# Tuning a minibinder for the Gam-like protein of Leptospira interrogans

A phenylalanine sits in a loop near the end of the Gam-like protein from Leptospira interrogans, and the starting minibinder gathers side chains from its first two helices around that ring. Elsewhere, this 66-residue binder lies against the target's helices.

Target sequence: MFGNVDTVRERFALSEKQLDEISKINEKHKKEHLKWLQKISPIEIKLEGLLMEPNVDLVKIRKLLVEIGKYSAEIRINQISHRLAIEKVLTQDQKSKIKEQRPESKFPVNLFSPERIILPIQGILH

Starting binder: MTFEKLEEADDEALNFIVTLILGDEEDAEEVLEDYSPKEQAIMRAFARYYDTGDLRDLRAYREAIQ

Predicted structure:
Amino acid sequence: MFGNVDTVRERFALSEKQLDEISKINEKHKKEHLKWLQKISPIEIKLEGLLMEPNVDLVKIRKLLVEIGKYSAEIRINQISHRLAIEKVLTQDQKSKIKEQRPESKFPVNLFSPERIILPIQGILH
Amino acid sequence: MTFEKLEEADDEALNFIVTLILGDEEDAEEVLEDYSPKEQAIMRAFARYYDTGDLRDLRAYREAIQ
């Protein structure tokens, strides 16, 4: 285990029970994430193949893009659920120590932004 | 298949996400110091993907762990 959890454990004085809860939340999120990726992966392969054909079939491509969008939304829901579950691990007193991320932060500050849920699919075509 | 690599990288990246959720920039930088430059790049790429939900960022993350 890397020291990642140890840093947060010390800062918030996390109990053993809280660390166990975080570990379970991470594992649940990881399993669901992989499940949806496994559904997307073969669709990406089909899409790549269709785009390589001399006659590109836009009807089939549209169907595959809609399906990818459906599974991508499930991944995003899982990410939001994960963050909510992690935030709920802390007691109210511990939550008072959470600092707001600054606007100029180099790290993510707003995981619930609606425009991040409705994203283009250009990454699929690499 | 690369799913086993993704599963292992996801463990480290998810622990980093927990630090980002509960801590601040100083906590995050402290965590990254314990990792190699390659591991740091992977962790930052996952955090970007986690923040945006963009499949382009997911692809960048998958490429970083290859």

Every verdict on binding here comes from a predicted score for the interface, and the structures too are computed rather than measured. Each mutant is made from, and compared with, the best design so far, called the parent.

## T19H+D54F

What does T19H+D54F do? Computed binding goes down sharply, and the mutant has no reliable pose. Binder T19 in helix 1 hydrogen-bonds to target N4 and touches V8, while binder loop residue D54 has no lasting contact. Histidine may be too bulky, though either replacement could be responsible.

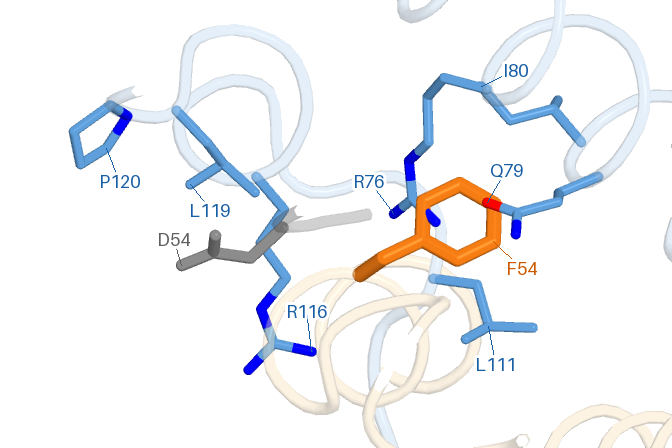
D54F is overlaid on the parent's pose near target R76 and R116, with the old side chain gray, the new one orange and target residues blue. These views use one predicted model apiece and draw its polar contacts as dashes; the discussion ignores those that don't recur across predictions.

## I21T+D51L

How does I21T+D51L fare? It ranks far lower, with no dependable placement. The parent's I21 rests against target R83, I86 and E87, and its D51 in helix 3 pairs with target R116. Losing nonpolar surface and a negative charge could both matter.

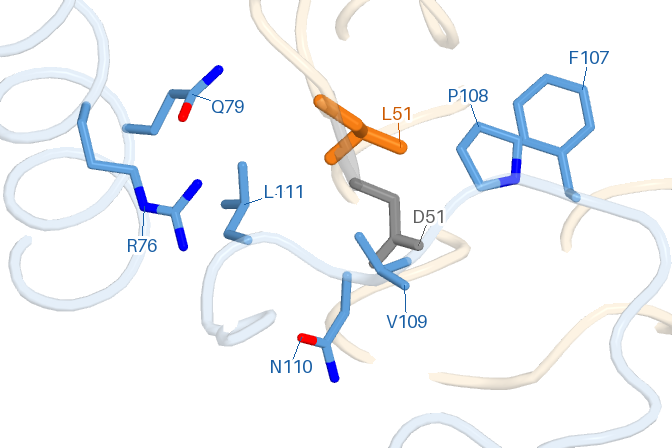
D51L is shown with target R76, P108 and V109.

## V18I+L20E

Does the target accommodate V18I+L20E? The calculation strongly disfavors it and leaves the pose uncertain. In helix 1, binder V18 meets target I22 and I86, and binder L20 meets target F107. Isoleucine may crowd the first site, while glutamate brings charge to a nonpolar contact.

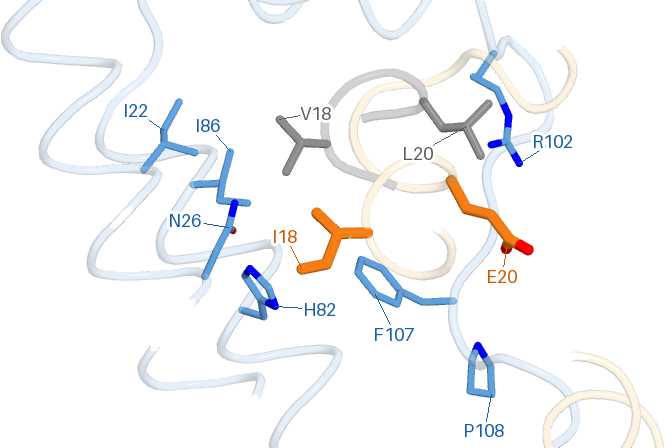
V18I and L20E appear with target I22, I86 and F107.

## E25P+Y49N

What follows from E25P+Y49N? The predicted effect is strongly negative, and the new contacts cannot be trusted. Binder E25 in helix 2 hydrogen-bonds to target S105 and the K106 backbone, while binder Y49 in helix 3 leans on and hydrogen-bonds to target H33. Proline lacks the polar side chain and asparagine the ring, so both losses may contribute.

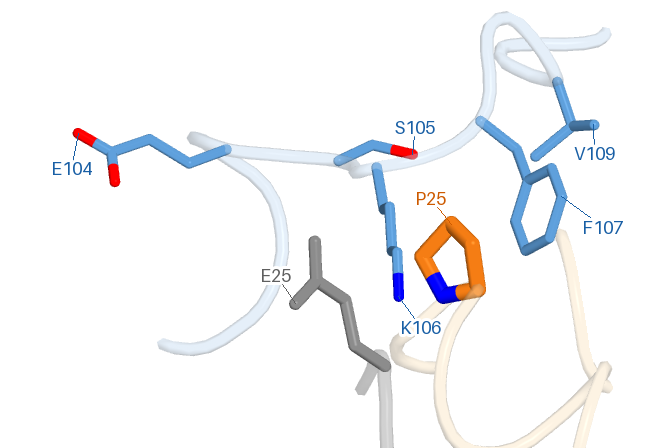
E25P is drawn with target S105, K106 and F107.

## L14N+D51F

Where does L14N+D51F rank? Far lower than the parent, without a convincing pose. Binder L14 in helix 1 lies against target N26, H29 and K30. Even polar residues offer carbon surfaces, which asparagine probably covers less well. Phenylalanine also removes the charge behind binder D51's salt bridge.

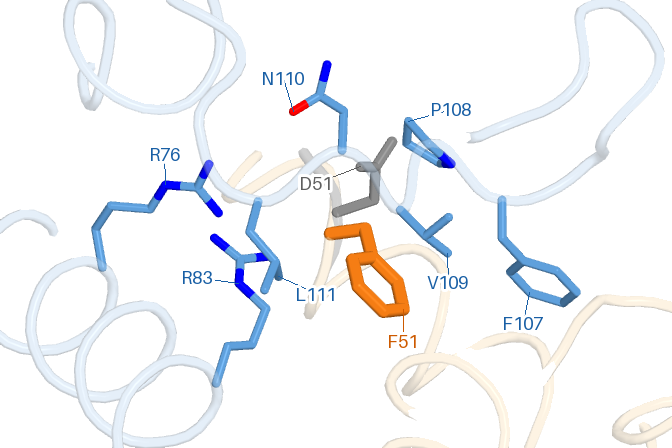
D51F is shown among target R76, F107 and P108.

## E12Y+Y50L+R62Q

Is E12Y+Y50L+R62Q an improvement? It is far inferior by the score, and its placement is unresolved. Binder Y50 hydrogen-bonds to target H82 and the Q79 backbone, which a leucine side chain cannot do. That is a plausible cause, although binder E12, beside target F2, and R62, with no steady partner, change too.

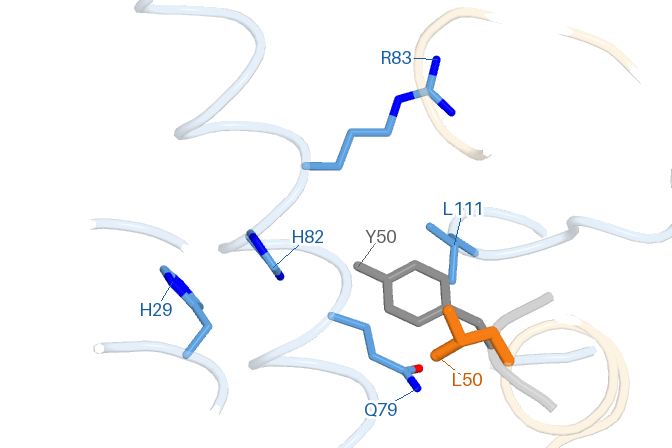
Y50L appears with target Q79, H82 and L111.

## L14E+I17K+R59Q

What happens with L14E+I17K+R59Q? Computed binding drops steeply, and no clear pose emerges. Charges replace binder L14 and I17, which only grazes target H82, while binder R59 has no regular contact. Stripping water from the new charged groups may be costly.

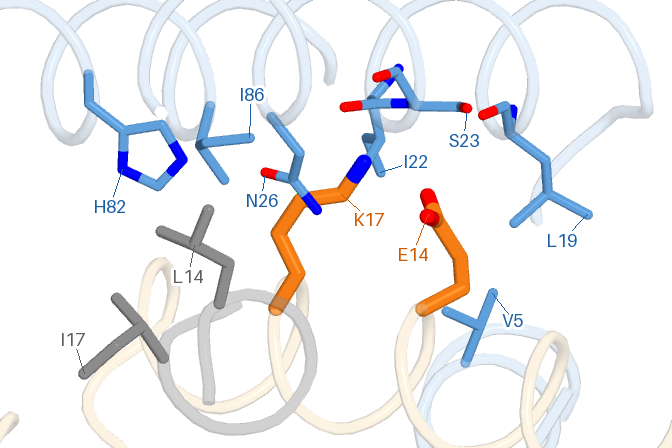
L14E and I17K are laid onto the parent's pose near target I22, N26 and H82.

## F3N+E12P+I21Y

How does helix 1 take F3N+E12P+I21Y? The mutant is heavily disfavored by the calculation and cannot be placed reliably. Binder F3 has no steady contact to lose here. Proline may disrupt the helix beside target F2, and tyrosine may fit poorly against target I86.

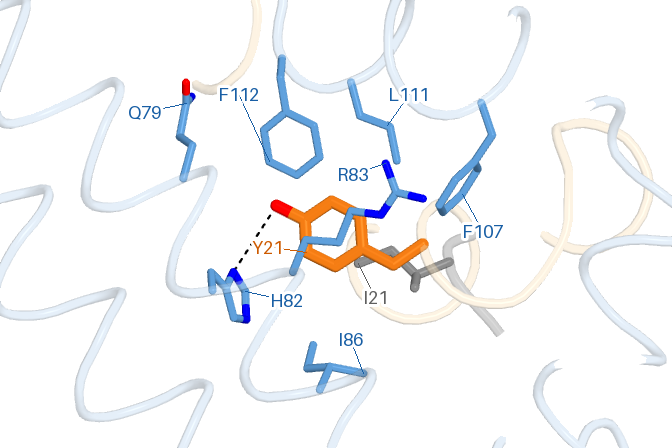
I21Y is drawn with target H82, R83 and I86.

## E25H+D51K

Which way does E25H+D51K move the prediction? Computed binding goes far down, leaving the pose in doubt. Histidine may lose binder E25's hydrogen bonds to the target loop. Lysine reverses the charge that paired with target R116, so repulsion is also plausible.

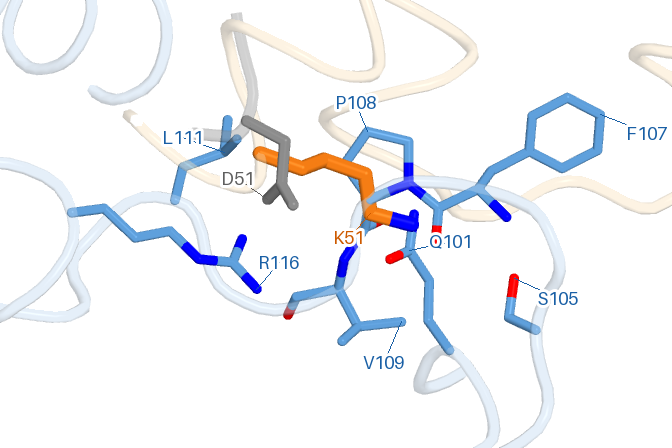
D51K is superimposed on the parent's pose near target P108 and R116.

## L20Q+Y35F

What comes of L20Q+Y35F? It ranks much lower and has no trustworthy pose. Glutamine puts a polar amide where binder L20 meets target F107. Binder loop residue Y35, against target F2, loses only its hydroxyl, but the two effects cannot be separated.

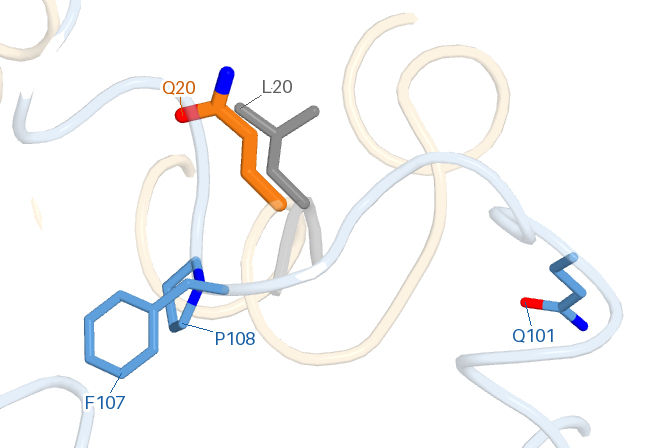
L20Q is shown with target Q101, F107 and P108.

## T19V+E29I

How does T19V+E29I compare? It is superior by the score and becomes the parent. The pose shifts: binder V19 gives up threonine's hydrogen bond to target N4 and brushes V8 and F12. Binder I29 loses glutamate's contact with target F107. Valine, close to threonine in size, may suit its nonpolar neighbors better, but these light contacts do not fully explain the gain.

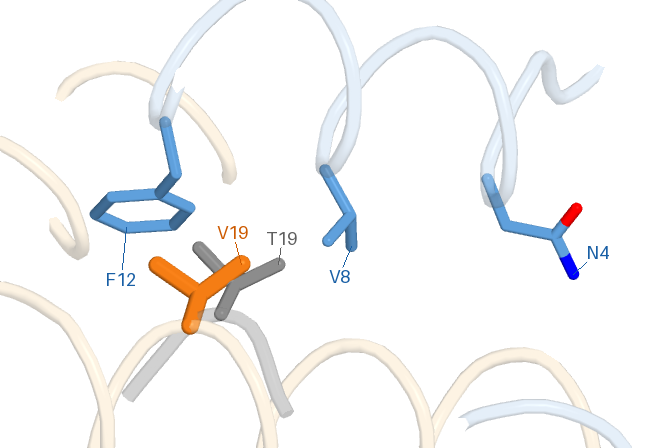
T19V appears with target N4, V8 and F12.

## L14F+Y49H+Y50D

Does L14F+Y49H+Y50D help the new parent? The predicted effect is large and negative, with no secure placement. Phenylalanine adds bulk beside target H29 and H82, and the binder loses the tyrosines that engage target H33, Q79 and H82. Their shorter replacements may not reach as well.

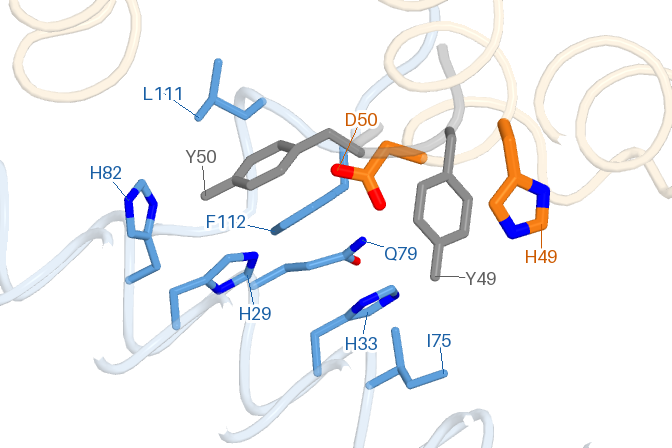
Y49H and Y50D are overlaid on the parent's pose near target H33, Q79 and H82.

## E12A+T52S

What is the effect of E12A+T52S? The mutant ranks lower. Binder E12 contacts target F2 and hydrogen-bonds to N4, whereas alanine only skims F2 and G3. Binder S52 gains a backbone hydrogen bond to target R76, and binder D24 and D27 form salt bridges with target R102. Reduced cover of F2 may outweigh these gains.

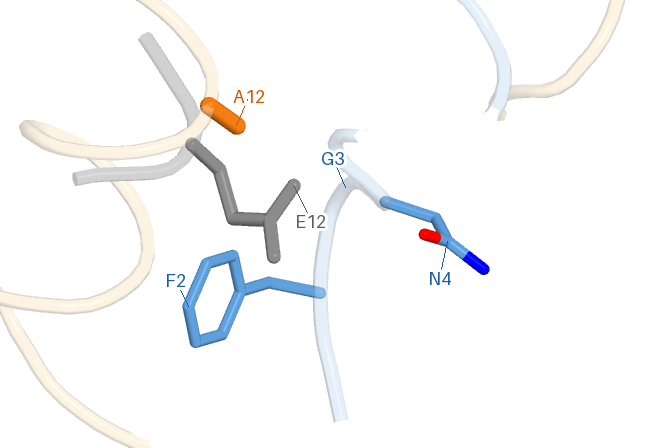
E12A is drawn with target F2, G3 and N4.

## I21Y+L22I+R62L

Is I21Y+L22I+R62L favored? No, the calculation disfavors it. In a shifted pose, binder Y21 leaves target R83 and reaches L90 and I98, while binder I22 trades target I86 for L14. Binder L62 loses a faint contact with target L37. The larger tyrosine may displace helix 1.

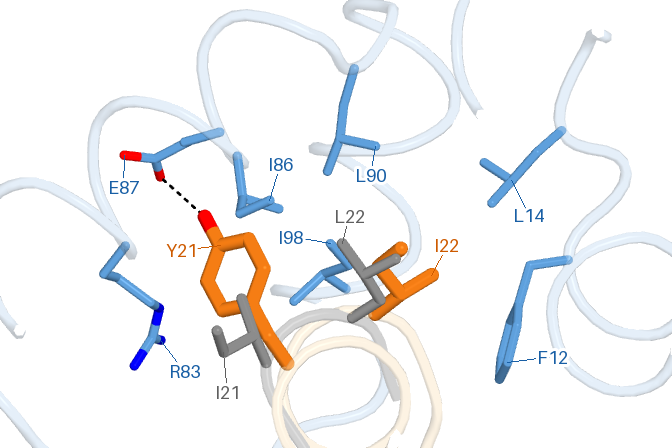
I21Y and L22I appear among target F12, I86, L90 and I98.

## L14F+I21Y

Where does L14F+I21Y land? It is far inferior by the score. Binder F14 keeps leucine's partners, and binder Y21 adds target H82 and L111. However, the pose moves and binder Y50 loses its hydrogen bond to the target Q79 backbone. The added bulk may unseat the binder despite the extra contacts.

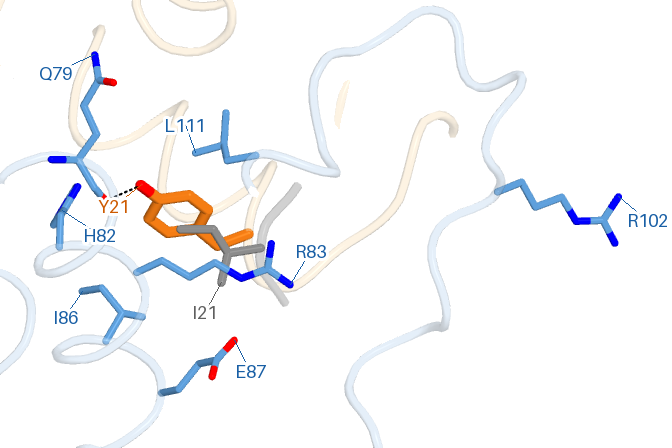
I21Y is shown with target H82, R83, I86 and L111.

## E12L+L22I+I29E

What does E12L+L22I+I29E bring? Computed binding goes up, and this mutant becomes the parent. Binder L12 loses the hydrogen bond to target N4 but stays against F2, whose ring may prefer leucine. Binder I22 retains target F12, I86 and L90, and the restored E29 has no steady partner. Binder D27 also gains a salt bridge to target R102. No single replacement can take the credit.

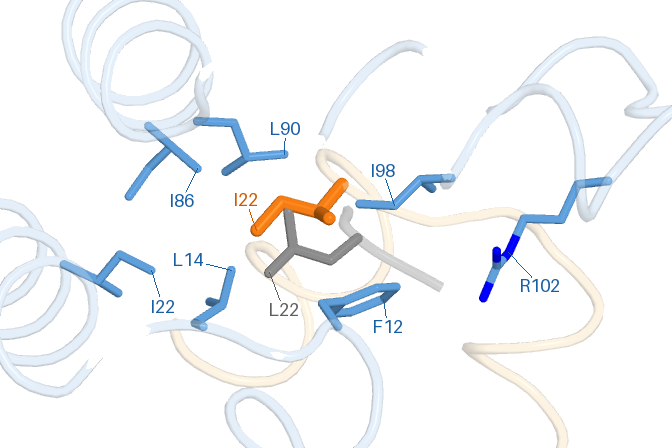
L22I is drawn with target F12, I86 and L90.

## I21Y+Y49H

How does this parent respond to I21Y+Y49H? The predicted effect is negative. Binder Y21 leaves target R83 for I98 and R102, while binder H49 keeps the hydrogen bond to target H33 but loses I75 and Q79. As the pose shifts, binder V18 and I22 lose target I86, suggesting poorer seating of helix 1.

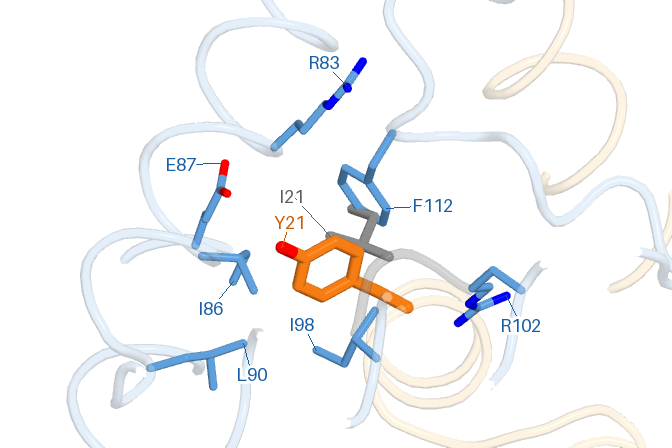
I21Y appears with target I86, E87, I98 and R102.

## E7S+N15Q+D51E

What does the calculation make of E7S+N15Q+D51E? It ranks about level, so the parent stays. Binder S7 turns a glancing contact with target K30 into a hydrogen bond, while binder Q15 loses asparagine's bond to target N26. Binder E51 keeps its charge and backbone bond to target R76, and touches R116 instead of V109. The effects may cancel, or each may be small.

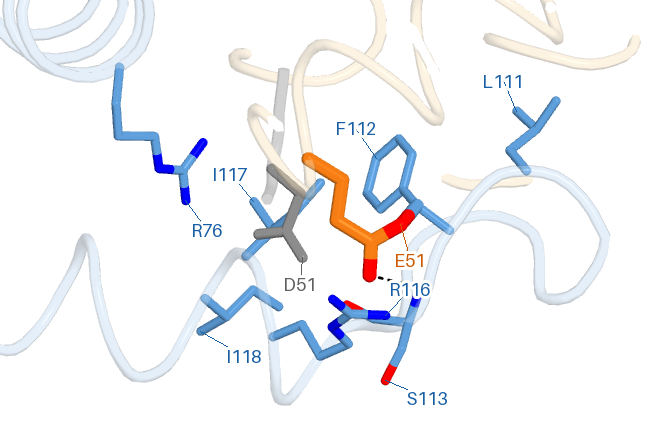
D51E is shown with target R76, L111 and R116.

## E12L+T19V+L22I and what the target wants

The best design carries E12L+T19V+L22I. It ranks far higher than the start, and its interface is predicted with confidence.

Final binder: MTFEKLEEADDLALNFIVVLIIGDEEDAEEVLEDYSPKEQAIMRAFARYYDTGDLRDLRAYREAIQ

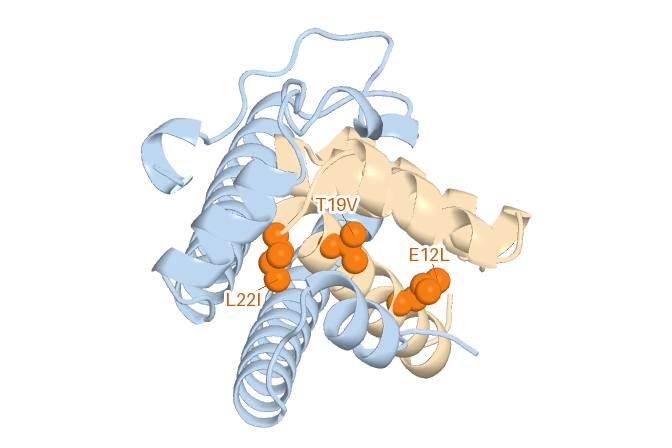
The final complex shows the target in pale blue and the binder in pale orange, with E12L+T19V+L22I as orange spheres.

The predictions favor an aliphatic face on binder helix 1. V18, V19, I21 and I22 cover the target patch around V8, F12, I86 and L90, while binder L12 meets target F2 and binder L14 lies against target H29 and H82. Target F107, the loop phenylalanine so prominent at the start, has no steady partner in the final interface.

On binder helix 3, the favored designs keep tyrosines at 49 and 50, which hydrogen-bond to target H33 and H82, and an acidic residue at 51. Around this core, binder D11, D27 and E30 pair with the target's basic K30, R11 and R102.

The calculation disfavors mutants with polar or aromatic residues at binder position 14, polar residues at 20, threonine or tyrosine at 21, either helix 3 tyrosine replaced, or proline at 12 or 25. Because these replacements always come with others, they are patterns to avoid rather than isolated causes.